Biochemist: The target is gamma-glutamylcyclotransferase from Persicimonas caeni: MTVRTEQMTRLFVYGTLRPSESRWPAIEEFVARAEPAKLEGFRMHALPEGYPAIEPGQGEVIGTLLHLEPALVVAALAKADQIEGYIEGSPDSLYERVVVDVGGADAYTYVYHPNRRDHLHTRGRLIESGDWLNRG

The starting nanobody, numbered sequentially along its chain, is: EVQLVESGGGVVQPGGSLRLSCAASGSLFRITLAAWYRQAPGKQRELVALITKSGIISSADSVKGRFTISRVNAKDTVYLQMNSLRPEDTALYYCYMRTFDGIRAFEYWGQGTLVTVSS

Modelled complex:
């Protein structure tokens, strides 16, 4: 079976872009539906800058799976990329937008850029719950 | 209880113009997106154009350059200006609005206004 390129409309958010969080107003207009979700195989740290970051590792991340309005996906990702500091191909990006499996479905999410892992490991605090909204 | 009411439909010759209007019968809280959809006989409903709260617009390729969606600030009124109409634009046109209260999305549909383009 040949996999055809289809527009990805799913975005997993776990921090400031979650509904009711500080950056939600910037993307809310692009969202058709939102549901609770978990991302396996990642762990979360709280950064002193006041936001979370995730990287591959043992654990699960609690978040929200956003289903973006199909006609607005390009605009939605452009806005989210701006917020997350992702510039395609740039080693200076703050986060990298990647495709992950969320409950059996592919979704975009933002992981901390690998070039910044020293900052994450020296200045970050592991969030044992995996949930930004329950960060102790 | 809130109803979307479309108006402006009718019969027009090819090349003509129509302006569709849609208003909510009451106040809708936190409209994040408004749109027009259409459905021709025997076909699935399709998006014609949408406009977000911040004014971002998307239109179907089949209507780009001919149809313009707009909204009136401070009112829950949405318009579709349809120019250079073609027989294939014949359809029932539906107004759509979506609200989001930060947790749940609510969808509102009008009953439709008929546009017939015939020579």

Structural biologist: Every structure and outcome here is computed rather than measured, with each effect judged by comparing predicted interfaces.

Biochemist: The first trial gives the binder lysine in place of Thr52, tyrosine in place of Ser54 and leucine in place of Arg98. Is that worth pursuing?

Structural biologist: No, predicted binding is far worse than for the starting design, our template, and no reliable pose emerges. In the template, Thr52 and Ser54 of CDR2 hydrogen-bond to target Glu29, while Arg98 of CDR3 forms a salt bridge with target Glu69. Bulkier CDR2 residues and an uncharged leucine probably disturb both anchors.

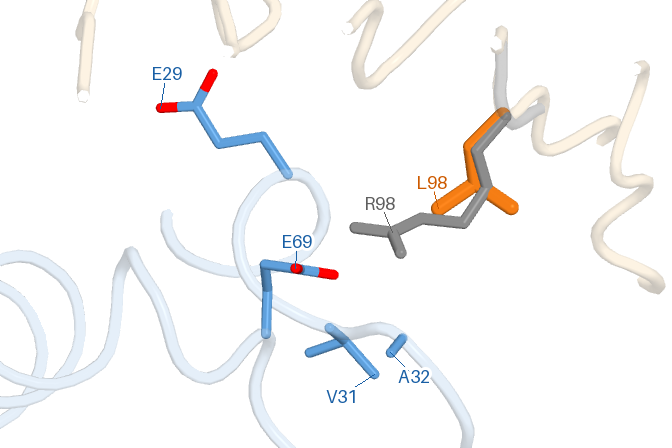
Leucine (orange) in place of Arg98 (gray), overlaid on the template's pose, with target Glu29, Val31, Ala32 and Glu69 in blue. Each close-up shows one of several predicted models, with close polar atoms joined by dashes; a bond that most other predictions lack is treated as absent in the text.

Biochemist: Does tyrosine in place of Leu50, with threonine for Arg98 and leucine for Phe100, outperform the template?

Structural biologist: It underperforms badly in the prediction, and docks differently. Leu50 in CDR2 trades target Glu69 and Leu72 for Ala75 as a tyrosine. Thr98 lacks the salt bridge, and Leu100 meets target Pro70, whereas the phenylalanine rests on Trp24.

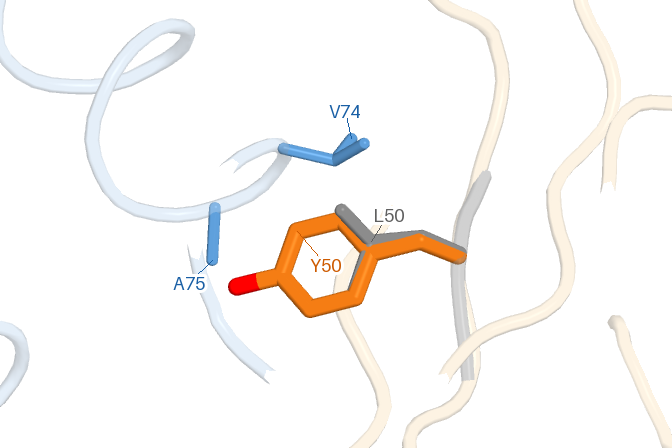
Tyrosine in place of Leu50 near target Val74 and Ala75, with the old binder overlaid on the new pose.

Biochemist: Is glycine in place of Arg30, with arginine for Thr52 and asparagine for Lys53, an upgrade or a downgrade?

Structural biologist: A large predicted downgrade, without a dependable pose. Glycine cannot keep the salt bridge from CDR1 to target Glu28. Arginine, despite its complementary charge, may be too long where Thr52 and the Lys53 backbone hold target Glu29.

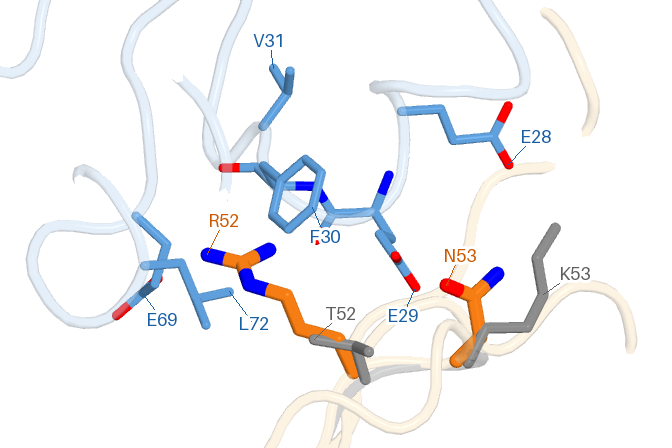
Arginine and asparagine in place of Thr52 and Lys53, overlaid on the template's pose near target Glu29 and Leu72.

Biochemist: Does lysine in place of Ser54, with leucine for Ser58, improve binding?

Structural biologist: No, modelled binding is much worse, and placement is uncertain. Both serines make hydrogen bonds, to target Glu29 and the Ala71 backbone respectively, which longer side chains may fail to reproduce.

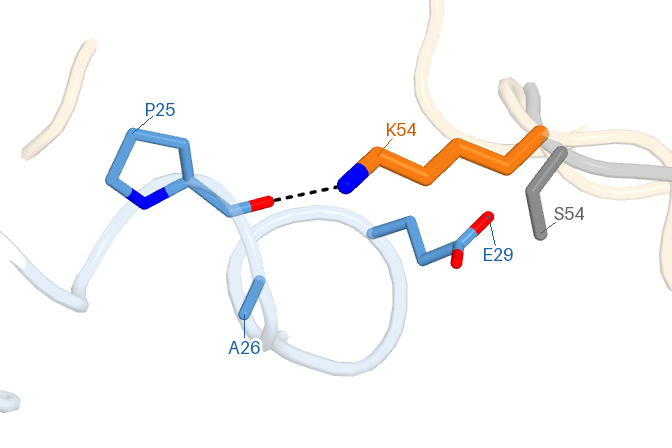
Lysine in place of Ser54, with target Pro25, Ala26 and Glu29.

Biochemist: Is alanine in place of Ser58, with asparagine for Phe100, worth pursuing?

Structural biologist: Not for binding, which is predicted to be about unchanged, so the template stays. Ala58 still touches target Ala71 without the hydrogen bond, and Asn100 only grazes target Trp24 and Glu28. Neither original contact seems indispensable here.

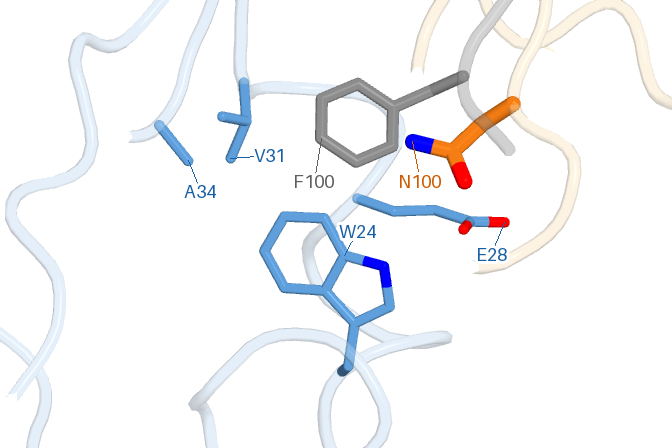
Asparagine in place of Phe100, with target Trp24, Glu28, Val31 and Ala34.

Biochemist: Does serine in place of Arg30, with glutamate for Asp101 and tryptophan for Gly102, beat the template?

Structural biologist: Yes, it is predicted to bind better, and becomes the template. Yet Ser30 gives up the bridge to target Glu28, position 101 has no stable contact either way, and Trp102 merely brushes target Pro19 and Ser20, much as glycine does. These contacts don't explain the gain.

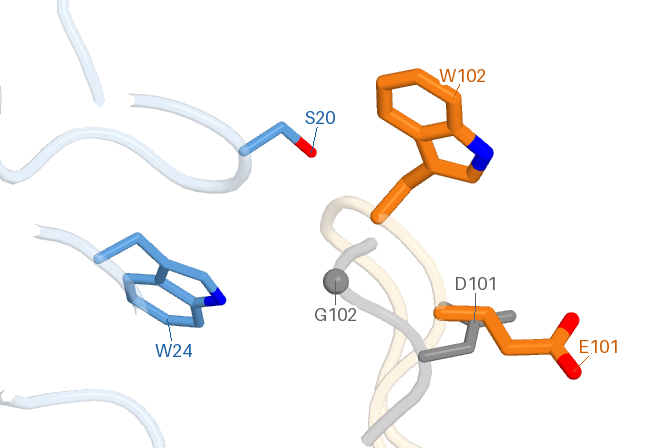
Tryptophan and glutamate in place of Gly102 and Asp101, with target Ser20 and Trp24.

Biochemist: Upgrade or downgrade: asparagine in place of Thr32 and histidine in place of Ser54?

Structural biologist: A steep computed downgrade. Thr32 in CDR1 lies against target Glu28 and Glu29, whereas asparagine hydrogen-bonds to the Glu28 backbone. His54 keeps its bonds to Glu29, but the binder's Lys53 loses its backbone bond there, suggesting that larger neighbours distort this grip.

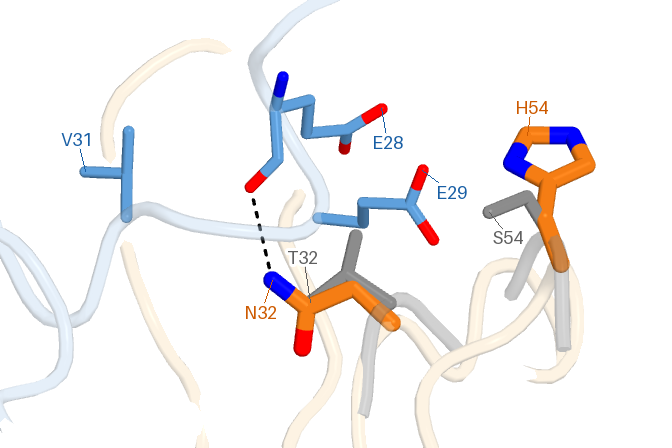
Asparagine and histidine in place of Thr32 and Ser54, with target Glu28, Glu29 and Val31.

Biochemist: Does lysine in place of Ile56, with leucine for Ile103, help binding?

Structural biologist: No, it makes predicted binding far worse. Lys56 in CDR2 still meets target Phe30, but brings charge to a hydrophobic contact. Ile103 in CDR3 covers target Ala34, Glu35, Pro36 and Thr64, while leucine rests only on Pro19, so branching may matter. The binder's Lys53 also loses a salt bridge with target Glu28.

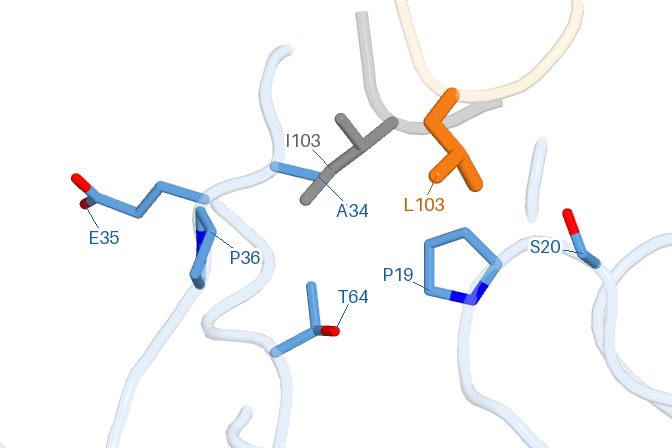
Leucine in place of Ile103, with target Pro19, Ala34, Glu35, Pro36 and Thr64.

Biochemist: Is glutamine in place of Thr52, with lysine for Arg98 and tyrosine for Phe100, worth following up?

Structural biologist: No, expected binding drops sharply, with no trustworthy pose. Glutamine may crowd target Glu29. Arg98 here bonds to both target Glu69 and the Val31 backbone, which lysine may not manage, and tyrosine adds a hydroxyl where Phe100 nestles against target Trp24, Val31 and Arg33.

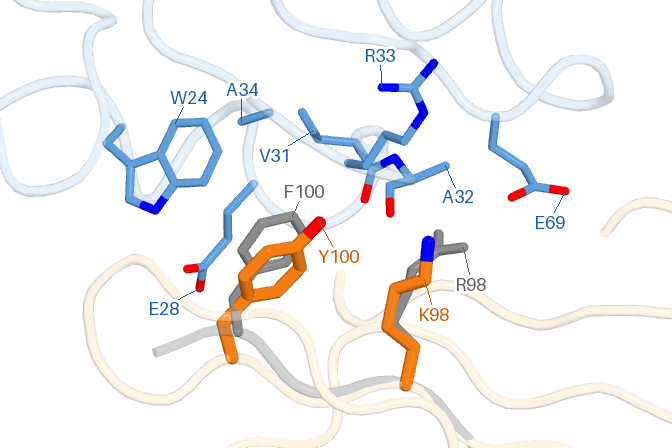
Tyrosine and lysine in place of Phe100 and Arg98, overlaid on the template's pose near target Trp24, Val31 and Glu69.

Biochemist: Would you say histidine in place of Thr32, with lysine for Thr52 and asparagine for Ala105, outperforms the template?

Structural biologist: No, it falls far short in the prediction and finds no convincing position. Both threonines sit against target Glu29, and Ala105 in CDR3 skims target Ala32. All three replacements are larger, so crowding is plausible.

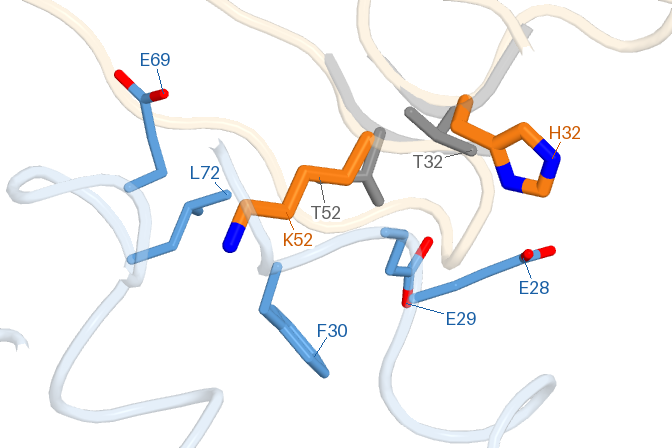
Histidine and lysine in place of Thr32 and Thr52, overlaid on the template's pose near target Glu28 and Glu29.

Biochemist: Is asparagine in place of Arg98, with leucine for Phe100 and serine for Ala105, a step up or down?

Structural biologist: A long step down in predicted binding, with the pose unresolved. Asparagine lacks the charge to pair with target Glu69, and leucine offers target Trp24 no ring. The mutation beside target Ala32, at 105, can't be judged separately.

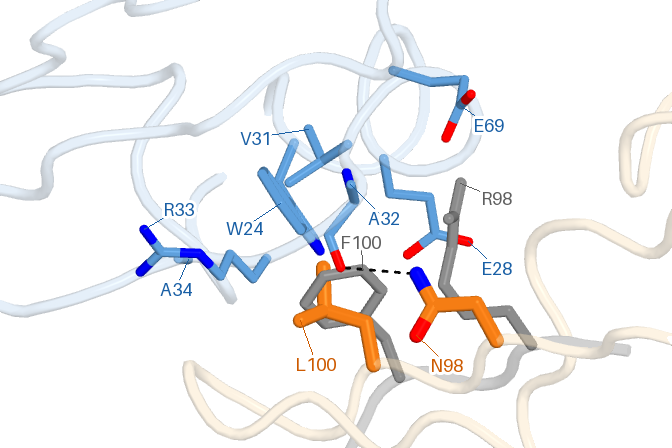
Leucine and asparagine in place of Phe100 and Arg98, with target Trp24, Val31 and Glu69.

Biochemist: Does alanine in place of Phe29, with glycine for Trp102 and leucine for Arg104, improve binding?

Structural biologist: Yes, by prediction, and this becomes the template. Binder positions 29 and 104 make no lasting contact before or after, and the restored Gly102 brushes target Pro19 and Trp24. Any benefit may be indirect, through loop shape.

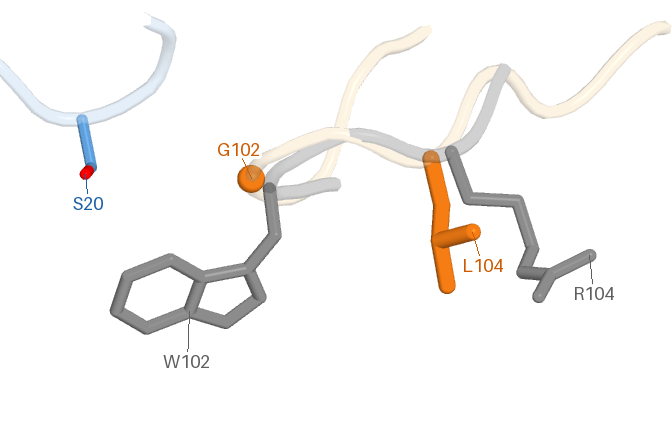
Glycine and leucine in place of Trp102 and Arg104, with target Ser20.

Biochemist: Is serine in place of Ala29, with arginine for Ser30 and aspartate for Glu101, worth pursuing?

Structural biologist: Not for binding; the prediction is level, so we keep the template. Arg30 regains its salt bridge with target Glu28, which serine only grazes, while 29 and 101 remain out of steady contact. That bridge apparently adds little.

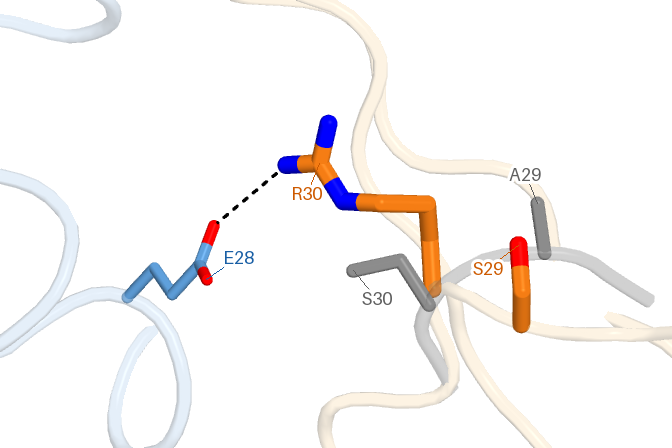
Arginine and serine in place of Ser30 and Ala29, with target Glu28.

Biochemist: Does glutamate in place of Thr52, with threonine for Ser54 and valine for Gly102, outdo the template?

Structural biologist: No, it is modelled as far weaker, with no credible pose. Glutamate would put like charge beside target Glu29, threonine adds a methyl to the same hydrogen-bond network, and valine adds bulk near target Pro19.

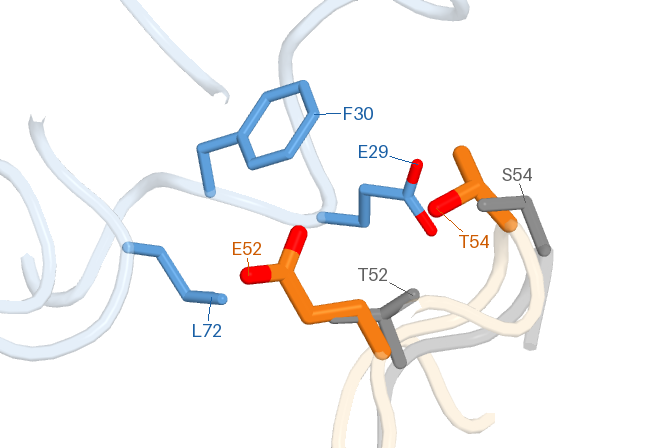
Glutamate and threonine in place of Thr52 and Ser54, overlaid on the template's pose near target Glu29, Phe30 and Leu72.

Biochemist: Upgrade or downgrade: isoleucine in place of Leu28 and leucine in place of Phe106?

Structural biologist: A predicted upgrade, and both mutations join the template. Neither position, in CDR1 and CDR3 respectively, touches the target consistently before or after, so contacts offer no explanation.

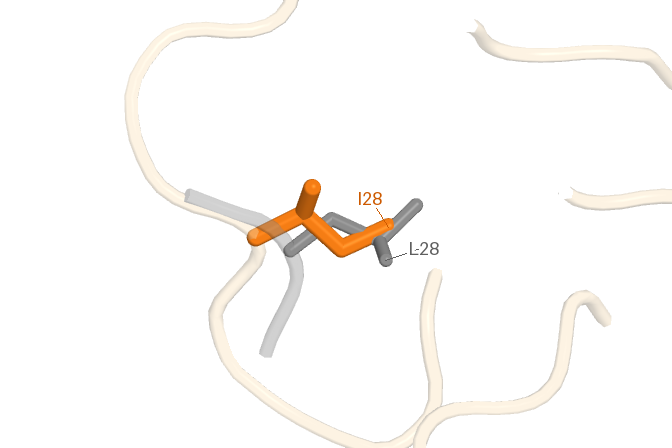
Isoleucine in place of Leu28, with no target residue near enough to draw.

Biochemist: Does glycine in place of Leu33, with serine for Lys53 and methionine for Ile56, improve binding?

Structural biologist: No, predicted binding is worse. Met56 reaches target Leu72 and Ala75 as well as Phe30, but Gly33 in CDR1 loses leucine's packing on target Glu69. Ser53 lacks the backbone bond to target Glu29, and the binder's Thr32 loses that residue too. The losses seem to outweigh the added packing.

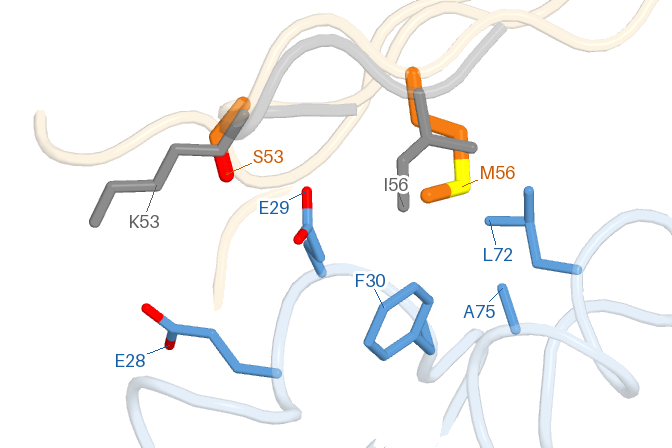
Methionine and serine in place of Ile56 and Lys53, with target Glu29, Phe30, Leu72 and Ala75.

Biochemist: Is tyrosine in place of both Lys53 and Ser58, with isoleucine for Gly102, worth pursuing?

Structural biologist: No, it is expected to bind worse. Tyr53 keeps the backbone bond to target Glu29, Tyr58 leans on target Ala71, and Ile102 only skims the surface. The binder's Phe100 gains target Glu28, but Leu33 loses target Glu69 and Ile103 loses target Pro19, perhaps because the bulk shifts the fit.

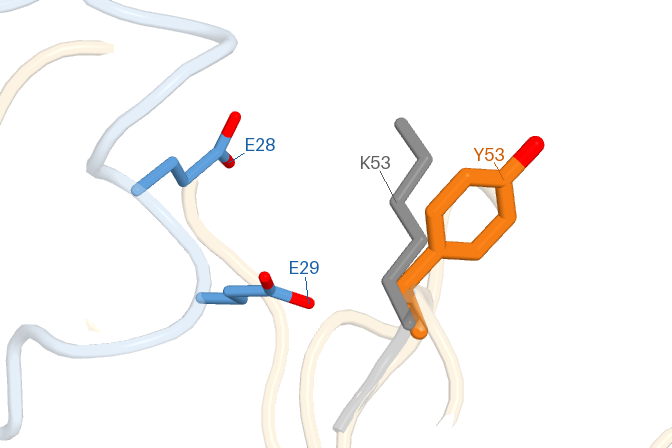
Tyrosine in place of Lys53, with target Glu28 and Glu29.

Biochemist: Which design is best overall?

Structural biologist: The template carrying Ile28, Ala29, Ser30, Glu101, Leu104 and Leu106, which has a confidently modelled interface and is predicted to bind far better than the start: EVQLVESGGGVVQPGGSLRLSCAASGSIASITLAAWYRQAPGKQRELVALITKSGIISSADSVKGRFTISRVNAKDTVYLQMNSLRPEDTALYYCYMRTFEGILALEYWGQGTLVTVSS

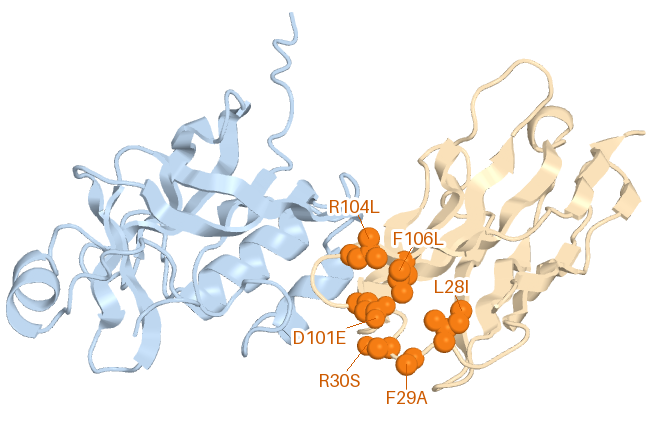
The final complex, target pale blue and binder pale orange, with side chains that differ from the start as orange spheres.

Biochemist: What does this target want from a binder?

Structural biologist: The predictions favor small hydroxyl side chains around target Glu29: Thr32 for packing, and Thr52 and Ser54 for hydrogen bonds, supported by the Lys53 backbone. They favor Arg98 pairing with target Glu69 and bonding to the Val31 backbone. Hydrophobic residues complete the interface: Leu33 and Leu50 on target Glu69, Leu50 also on Leu72, Ile56 on Phe30, Ile103 across Pro19, Ala34 to Pro36 and Thr64, and the apparently less essential Phe100 on Trp24.

They disfavor enlarging binder positions 32, 52 or 54, even with a positive charge, and replacing Arg98, although mutations always come in groups, so individual blame is inferred. The predicted gains come from leaving that core intact and varying the CDR1 and CDR3 positions around it.